A site made of helices and the loops around them, with leucines lying among charged side chains and backbone polar groups, poses a problem of balance: a binder has to cover greasy surface without burying polar atoms that then lack a partner. The site here belongs to the sugar diacide regulator of the Pseudomonas syringae group, possibly to just one domain of it, and the binder is a nanobody. All structures are models, and each call on whether binding gains, loses or holds comes from computation rather than measurement.

Target: MGRLHNHVQLLDTLCKWFEYSGESQACAEALGIHRNSLRYRLEKIGELTGCDPYKTDDLLRLYLGAQMITRHD

Starting nanobody: DVQLVESGGGLVQPGGSLRLSCAASGDTSLILKTGWYRQAPGKQRELVATITFRGRTEYADSVKGRFTISRDNAKNTVYLQMNSLRPEDTAVYYCNAVTLARGAFLEPYWGQGTLVTVSS

The predicted pose of the binder on its target:
């Protein structure tokens, strides 16, 4: 496992994961990756944030954090 | 920790151009937004331009049409192209990044700054 340098990739994965209601197959297809790669990215997000993107409350907190800084006002 | 290193500052005549770079490195963080701020002597630090991870840009009114922020994701680098420079653009320019950190908190990081002087 190498160091990830592309922060956009993980953040795109997080947002898609929320948008597809945590459905692994649909989310992986939307990202153009295999389900195993999706699982790895979600585990990495969890490691980096101390949150669990598979838990509804944590996923909401992660998504809202990202949206607060990136939404157009 | 994220480290930000600015480069590209210098002395330039009015009407000239400069390109600033902000290279990000260090520990794994989820950078949501990167931007440029500036501080002239005796003035408050002010926003110049930002770019989000989705590519959305915003500019201070004073620089619209003259400055362009852009991003090279492969190099983890954000640029500020400054054209039609004026004496009032003289300032120390700081790179800023906001990350999605542990506990889903937002954490800012700052570079050391690069001096831009616009003078005849």
């Amino acid at each position: 496992m190498g160091r990830l340098h592309n922060h956009v990739q993980l953040l795109d994965t997080l947002c898609k994961w929320f948008e597809y209601s945590g459905e692994s197959q649909a989310c992986a297809e939307a990202l153009g990756i295999h389900r195993n790669s999706l699982r790895y990215r979600l585990e990495k997000i969890g490691e980096l944030t101390g949150c669990d993107p598979y838990k509804t409350d944590d996923l909401l907190r992660l998504y809202l954090g990202a949206q607060m800084i990136t939404r157009h006002d | 920790d994220v480290q930000l290193v600015e480069s590209g500052g210098g002395l330039v005549q009015p009407g000239g151009s400069l390109r600033l770079s902000c290279a990000a490195s260090g520990d794994t963080s989820l950078i949501l937004k990167t931007g440029w701020y500036r501080q002239a002597p005796g003035k408050q630090r002010e926003l110049v331009a930002t770019i989000t991870f989705r590519g959305r840009t915003e500019y201070a009114d004073s620089v619209k049409g003259r400055f362009t922020i852009s991003r090279d994701n492969a190099k983890n680098t954000v640029y500020l192209q400054m054209n039609s420079l004026r004496p009032e653009d003289t300032a120390v320019y700081y790179c800023n990044a906001v990350t999605l950190a542990r506990g889903a908190f937002l954490e800012p990081y700052w570079g050391q700054g690069t001096l831009v002087t616009v003078s005849s």

Numbering runs sequentially along each chain and follows no antibody scheme. Every mutation is in the binder, and each step is compared with the parent, the best design up to that point.

Step 1 is A101G, in CDR3, and it is computed to be favorable. Alanine and glycine alike only graze target T49, and binder G103 loses a backbone hydrogen bond to target R61, so the contacts do not explain the gain. Glycine may let the loop adopt a more comfortable conformation. A101G is carried forward.

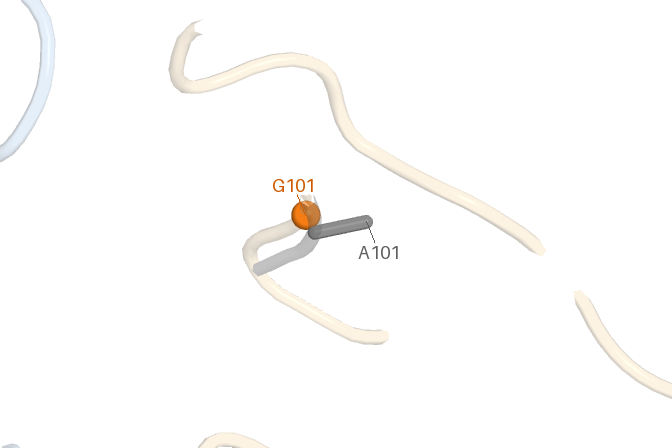
A101G, with no target residue near enough to draw; close-ups show the old side chain in gray, the new in orange and target residues in blue. Only one of the repeated predictions is pictured each time, with dashes for its possible hydrogen bonds; some don't hold up in repeat predictions, and the text doesn't count them.

Step 2, L32V+R56S+L100F, scores below the parent. In CDR1, V32 keeps target L11 but exchanges A66 and I69 for M68. In CDR2, S56 gives up the arginine's salt bridge to target D73. The larger F100 in CDR3 adds target L11 and A66 to L62 and G65, yet the wider coverage brings no net benefit. The parent stays.

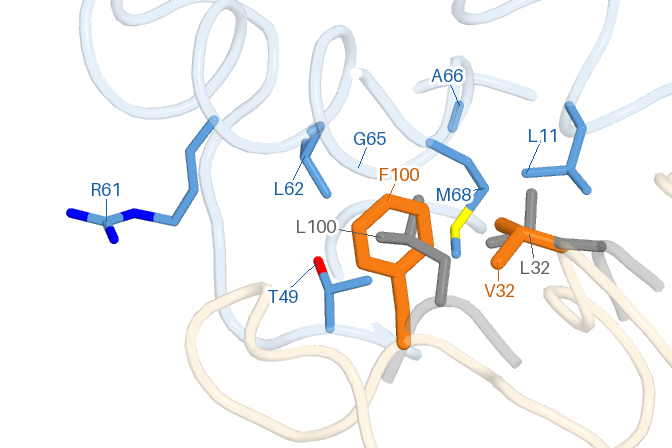
L100F and L32V with target L11, L62, G65, A66 and M68.

Step 3 tries L106Q in CDR3, and predicted binding is about unchanged. Leucine rests against target G65 and I69, whereas glutamine only brushes I69, and binder L100 loses target L62. The leucine's packing seems to be worth little in this pose. The mutation is not kept.

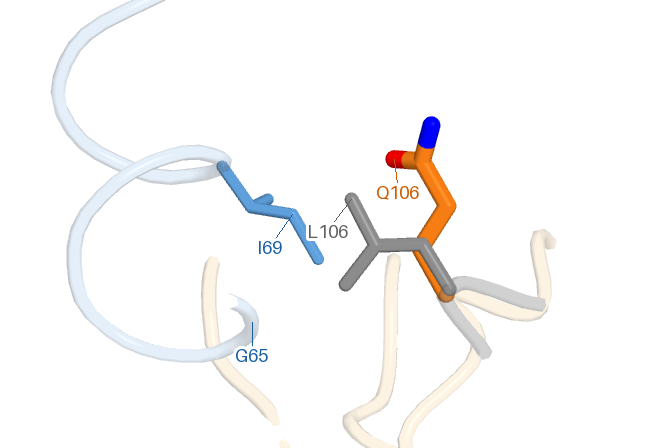
L106Q with target G65 and I69.

Step 4, L32Y+R56G+G103R, is predicted to impair binding severely. Y32 holds target I69 but loses L11 and A66, perhaps because the ring is too bulky to sit where leucine does. G56 drops the salt bridge to target D73, while R103 preserves the backbone hydrogen bond to target T49. Binder K33, L100 and L106 also shed packing. The set is discarded.

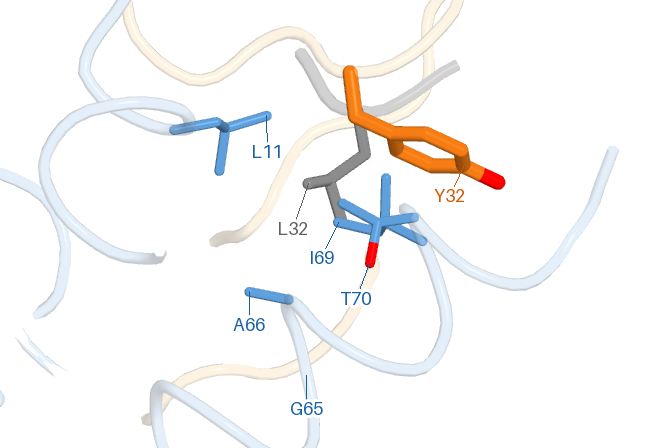
L32Y with target L11, G65, A66, I69 and T70.

Step 5 makes L30N in CDR1, and the variant is far less likely to bind, by the model. Leucine nestles against target L10, L11 and L48; asparagine keeps only L48. The two are similar in size, so the likely cost is an amide that sheds water to sit among leucines, whose side chains offer no hydrogen bond in return. L30 stays.

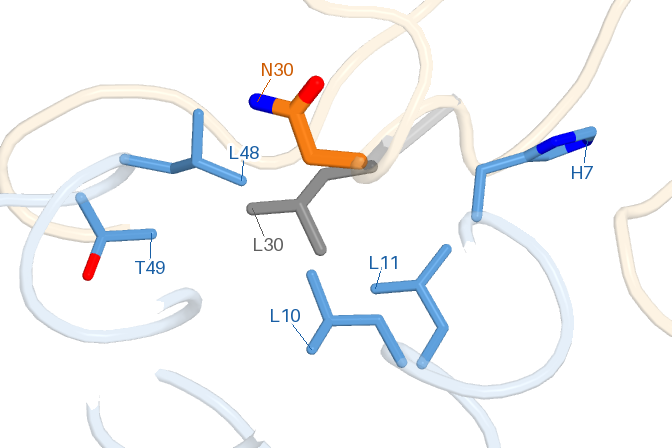
L30N with target L10, L11, L48 and T49.

Step 6, S29Y+L32V+V98Q, scores above the parent. In CDR1, serine reaches only target L10, while Y29 also lies against K44 and L48, a good setting for a ring that can cover both leucine and the aliphatic stem of lysine. V32 retains target L11 and A66 and trades I69 for M68. In CDR3, Q98 loses the valine's contact with target I69 and finds no stable replacement. The tyrosine is a plausible contributor, but this step cannot divide the credit. All three are carried forward.

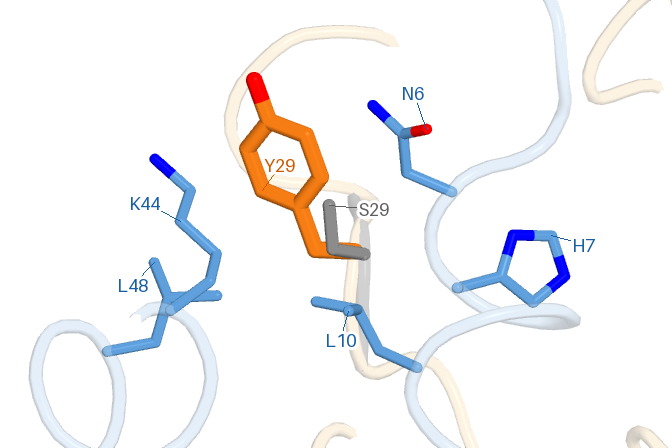
S29Y with target N6, L10, K44 and L48.

Step 7, K33R+R56K+F105M, leaves predicted binding roughly where it is. R33 in CDR1 leans on target M68 as lysine does, and position 56 has no lasting contact with either side chain in this parent. In CDR3, M105 loosens the phenylalanine's contact with target R71, while binder Q98 picks up target M68. These conservative swaps are tolerated but not adopted.

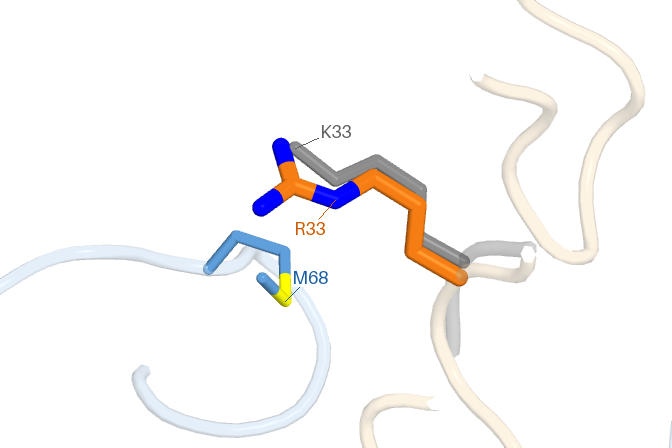
K33R with target M68.

With step 8, K33S+E58V+L106Q, the design is more likely to bind, by the model. S33 lets go of target M68, and position 58 in CDR2 makes no consistent contact before or after. Q106 packs against target M68 as leucine does, and adds hydrogen bonds to T70 and to the backbone of G65 and M68. The pose shifts, and binder T28 and Y29 gain hydrogen bonds to target N6, with Y29 also pairing backbone to backbone with L10. L106Q is neutral in step 3, so the partners its amide finds here apparently depend on the surrounding mutations. This variant becomes the parent.

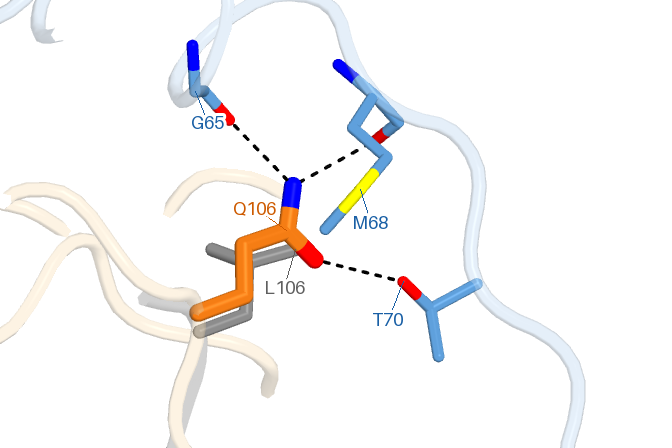
L106Q with target G65, M68 and T70.

Step 9, F53D+R54W+N96D, is computed to be strongly unfavorable, and the model cannot place the binder with confidence. In the parent's CDR2, F53 covers target L11, C15 and A66, and R54 forms a salt bridge with E19; in CDR3, N96 skims target H72. A carboxylate on a nonpolar patch and the loss of a charge pair could each be costly. None of the three is kept.

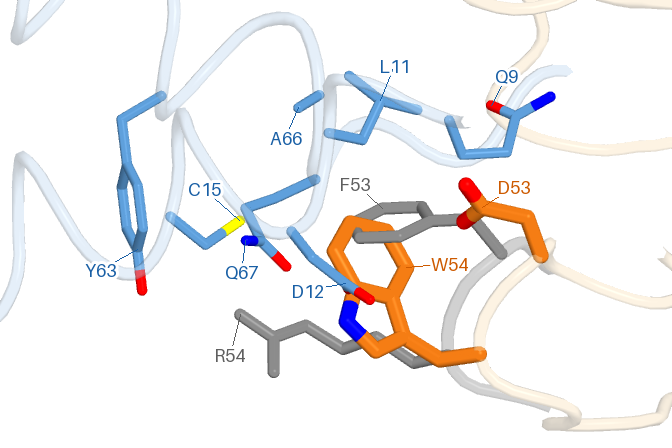
R54W and F53D laid onto the parent's pose, with target L11, D12, C15 and A66.

Step 10, V32K+F53W+Q106Y, scores far below the parent and yields no reliable pose. Going by the parent's contacts, lysine would bring a charge to target L11 and A66, tryptophan would need extra room on the same patch, and tyrosine could hardly reproduce the amide's bonds to target G65, M68 and T70. The parent is retained.

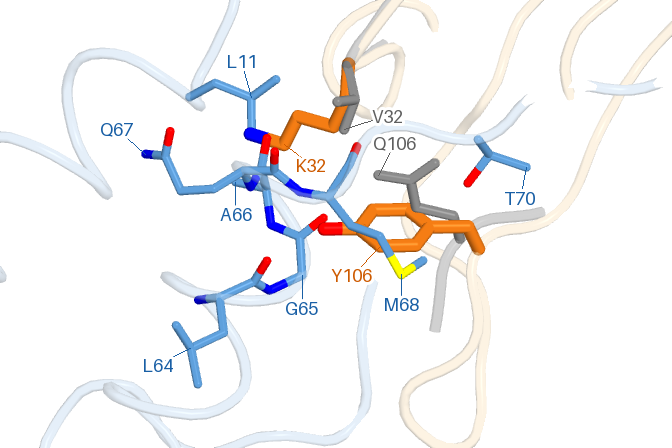
Q106Y and V32K laid onto the parent's pose, with target L11, G65, A66, M68 and T70.

Step 11 is I31L in CDR1, which is predicted to impair binding sharply. I31 makes a backbone hydrogen bond to target Q9; L31 lacks it and just grazes L11. Binder T28 and Y29 lose their hydrogen bonds to target N6 as well. Since the side chains are isomers, shape is the likely cause: the β-branch of isoleucine may hold the loop backbone in register. I31 stays.

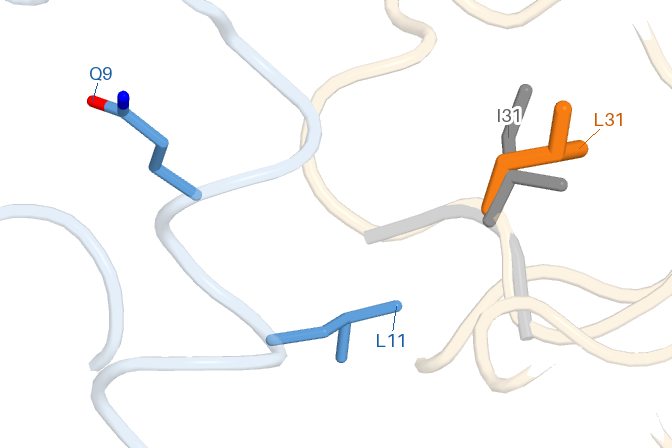
I31L with target Q9 and L11.

Step 12, the reversion Q106L, is computed to be unfavorable. Leucine still packs against target M68 but cannot hydrogen-bond to G65, M68 or T70. Binder V32 and S33 gain contact with M68, while the CDR1 bonds to target N6 disappear. This isolates a contribution from Q106 in the present parent, probably including support for the whole pose, and glutamine is kept.

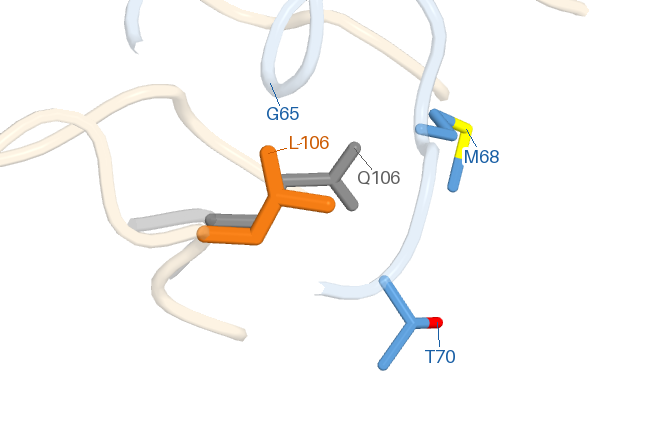
Q106L with target G65, M68 and T70.

Step 13, Y29F+G101D+A104D, is much less likely to bind, by the model, and its placement is uncertain. F29 lacks the hydroxyl of a tyrosine that hydrogen-bonds to target N6. In CDR3, aspartates replace G101, near target L48 and T49, and A104, which sits against target R61 and L62. Charge beside those leucines may cost more than the arginine repays, but the effects cannot be separated. The parent stands.

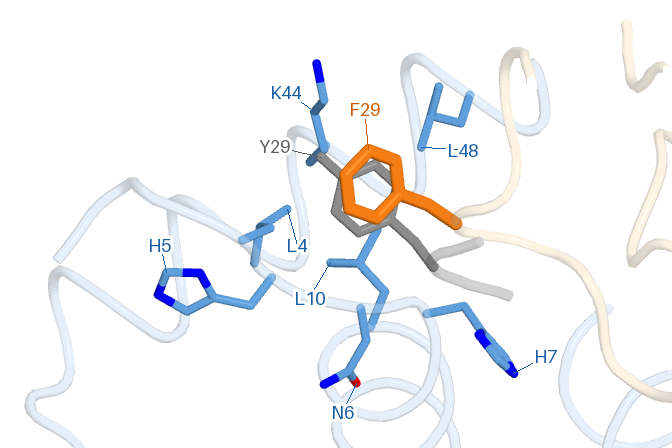
Y29F with target L4, H5, N6, L10, K44 and L48.

Step 14, F53H+L100A+P108R, is predicted to weaken binding greatly, with no trustworthy pose. Histidine offers a more polar ring to target L11, C15 and A66, alanine shortens the side chain that covers target G65, and arginine replaces a CDR3 proline resting on target H72. Each could erode nonpolar contact, and all are dropped.

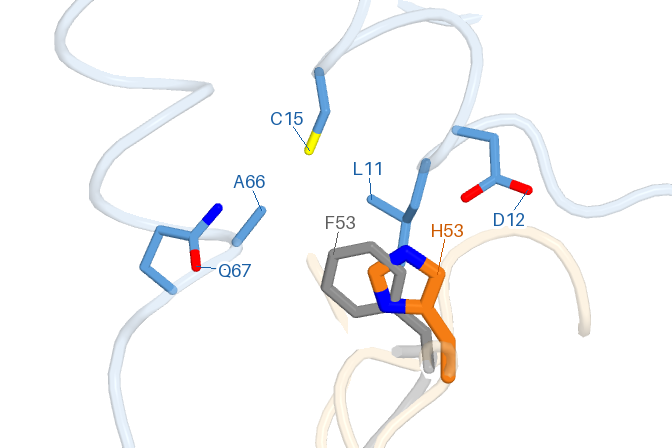
F53H laid onto the parent's pose, with target L11, D12, C15 and A66.

Step 15, F53L+G101P+R102G, scores well below the parent, again without a dependable pose. L53 is still hydrophobic but has no flat ring. P101 restricts the CDR3 backbone where step 1 frees it, and G102 removes an arginine that packs against target T49 and hydrogen-bonds to the backbone of E47. Every replacement of F53 so far comes with other mutations, so its own weight is unresolved. The parent is unchanged.

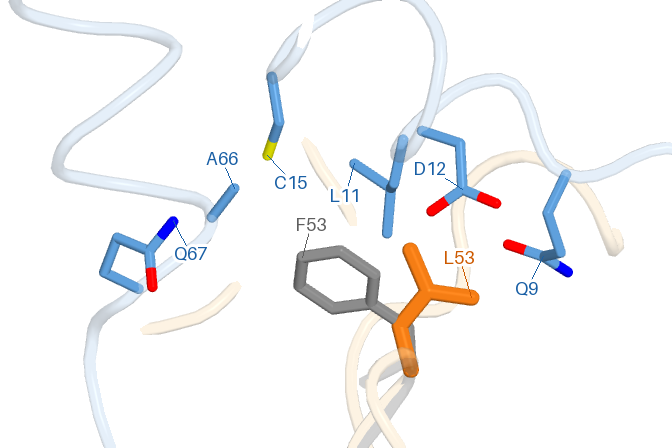
F53L laid onto the parent's pose, with target L11, C15, A66 and Q67.

Step 16, Y29Q+V32M+R54S, is computed to be highly unfavorable. Q29 keeps target L10 and bonds to the backbone of V8, but abandons L4, H5, N6, K44 and L48. M32 adds target I69, and S54 forfeits the salt bridge to target E19. The pose moves, and the binder's framework Y37 loses target H72. The new contacts seem a poor exchange for the ring and the charge pair, and the set is rejected.

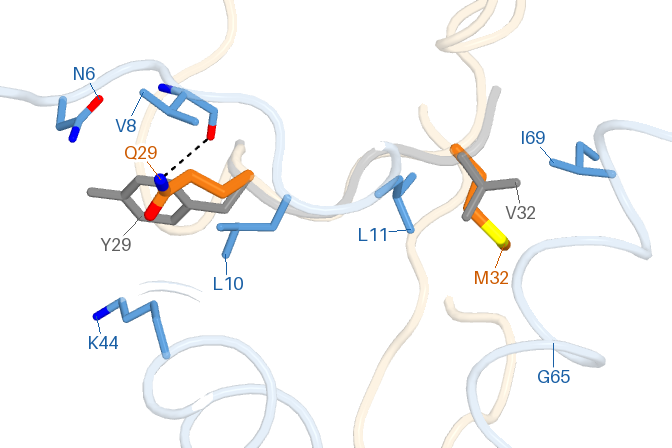
Y29Q and V32M with target N6, V8, L10, L11, K44 and I69.

Step 17, Y29S+V32L+Q98V, undoes step 6 and makes binding far less likely, by the model. S29 retains only packing on target L10. L32 touches target L11 and A66 just as valine does. V98 comes away from the target, whereas Q98 in this parent packs against T70 and H72 and hydrogen-bonds to H72. The parent is kept.

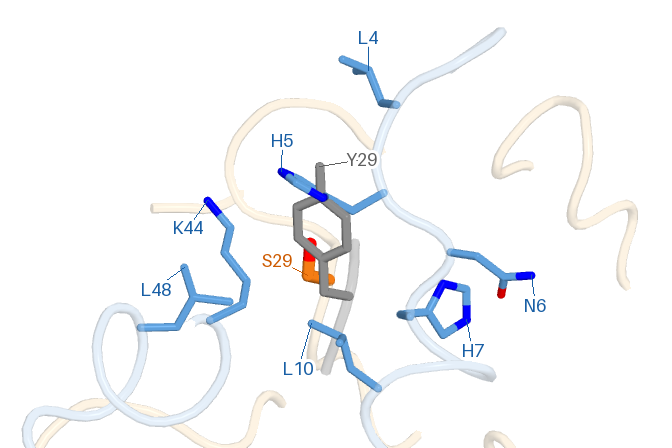
Y29S with target L4, H5, N6, L10, K44 and L48.

Step 18, Q98V alone, scores below the parent. Valine scarcely reaches target H72 and has no amide to bond with it, and binder T28 and Y29 again lose their hydrogen bonds to target N6. Q98 therefore helps in this pose. The drop is smaller than in step 17, which suggests that positions 29 and 32 account for the remainder, with the contacts pointing to 29. Q98 stays.

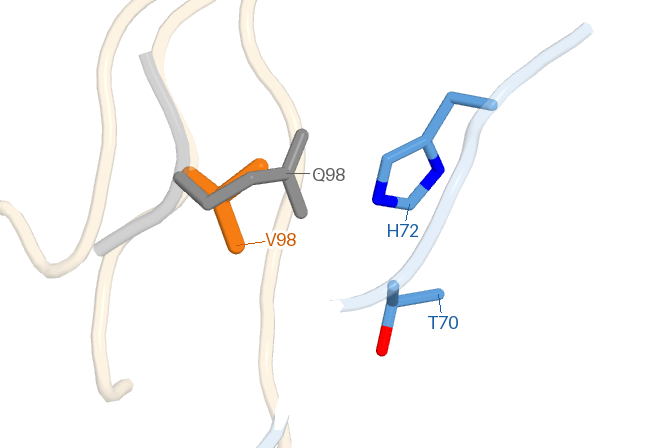
Q98V with target T70 and H72.

The best design is the one from step 8. It carries S29Y+L32V+K33S+E58V+V98Q+A101G+L106Q, has a confidently modelled interface, and is predicted to bind far better than the start.

Final nanobody: DVQLVESGGGLVQPGGSLRLSCAASGDTYLIVSTGWYRQAPGKQRELVATITFRGRTVYADSVKGRFTISRDNAKNTVYLQMNSLRPEDTAVYYCNAQTLGRGAFQEPYWGQGTLVTVSS

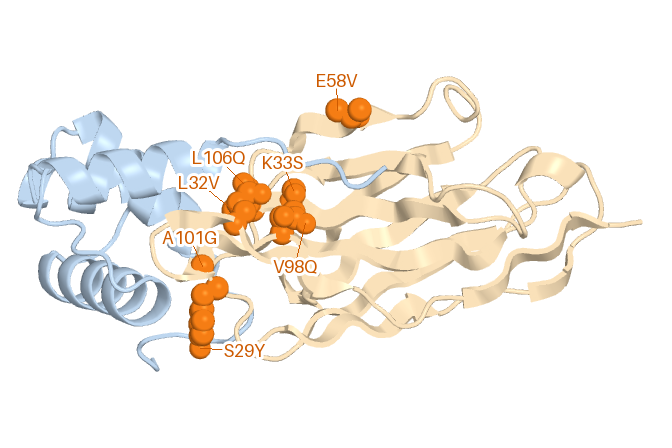
The final complex, with the target pale blue, the binder pale orange and the side chains that differ from the start as orange spheres.

For this target, the predictions favor a nonpolar center bordered by well-placed hydrogen bonds. In the binder, single mutations support leucine at 30 against target L10, L11 and L48, isoleucine at 31 where the backbone meets target Q9, and glycine at 101. They also support glutamines at 98 and 106, whose amides serve the target's stretch from G65 to H72 in the final pose. Evidence from combined mutations points to tyrosine at 29, spanning target N6 to L48, a modest aliphatic residue at 32 and phenylalanine at 53 over target L11 and A66, and arginine at 54 facing target E19. Binder L100 to A104 cover the target around T49, R61, L62 and G65, and framework residues gather around target H72.

The predictions argue against a polar side chain on the leucine patch and, less certainly, against charge or extra bulk at 32 and 53 and against acids or proline within 101 to 104. They also disfavor changes that loosen CDR1 from target N6 and Q9, which even a swap between isomers can do.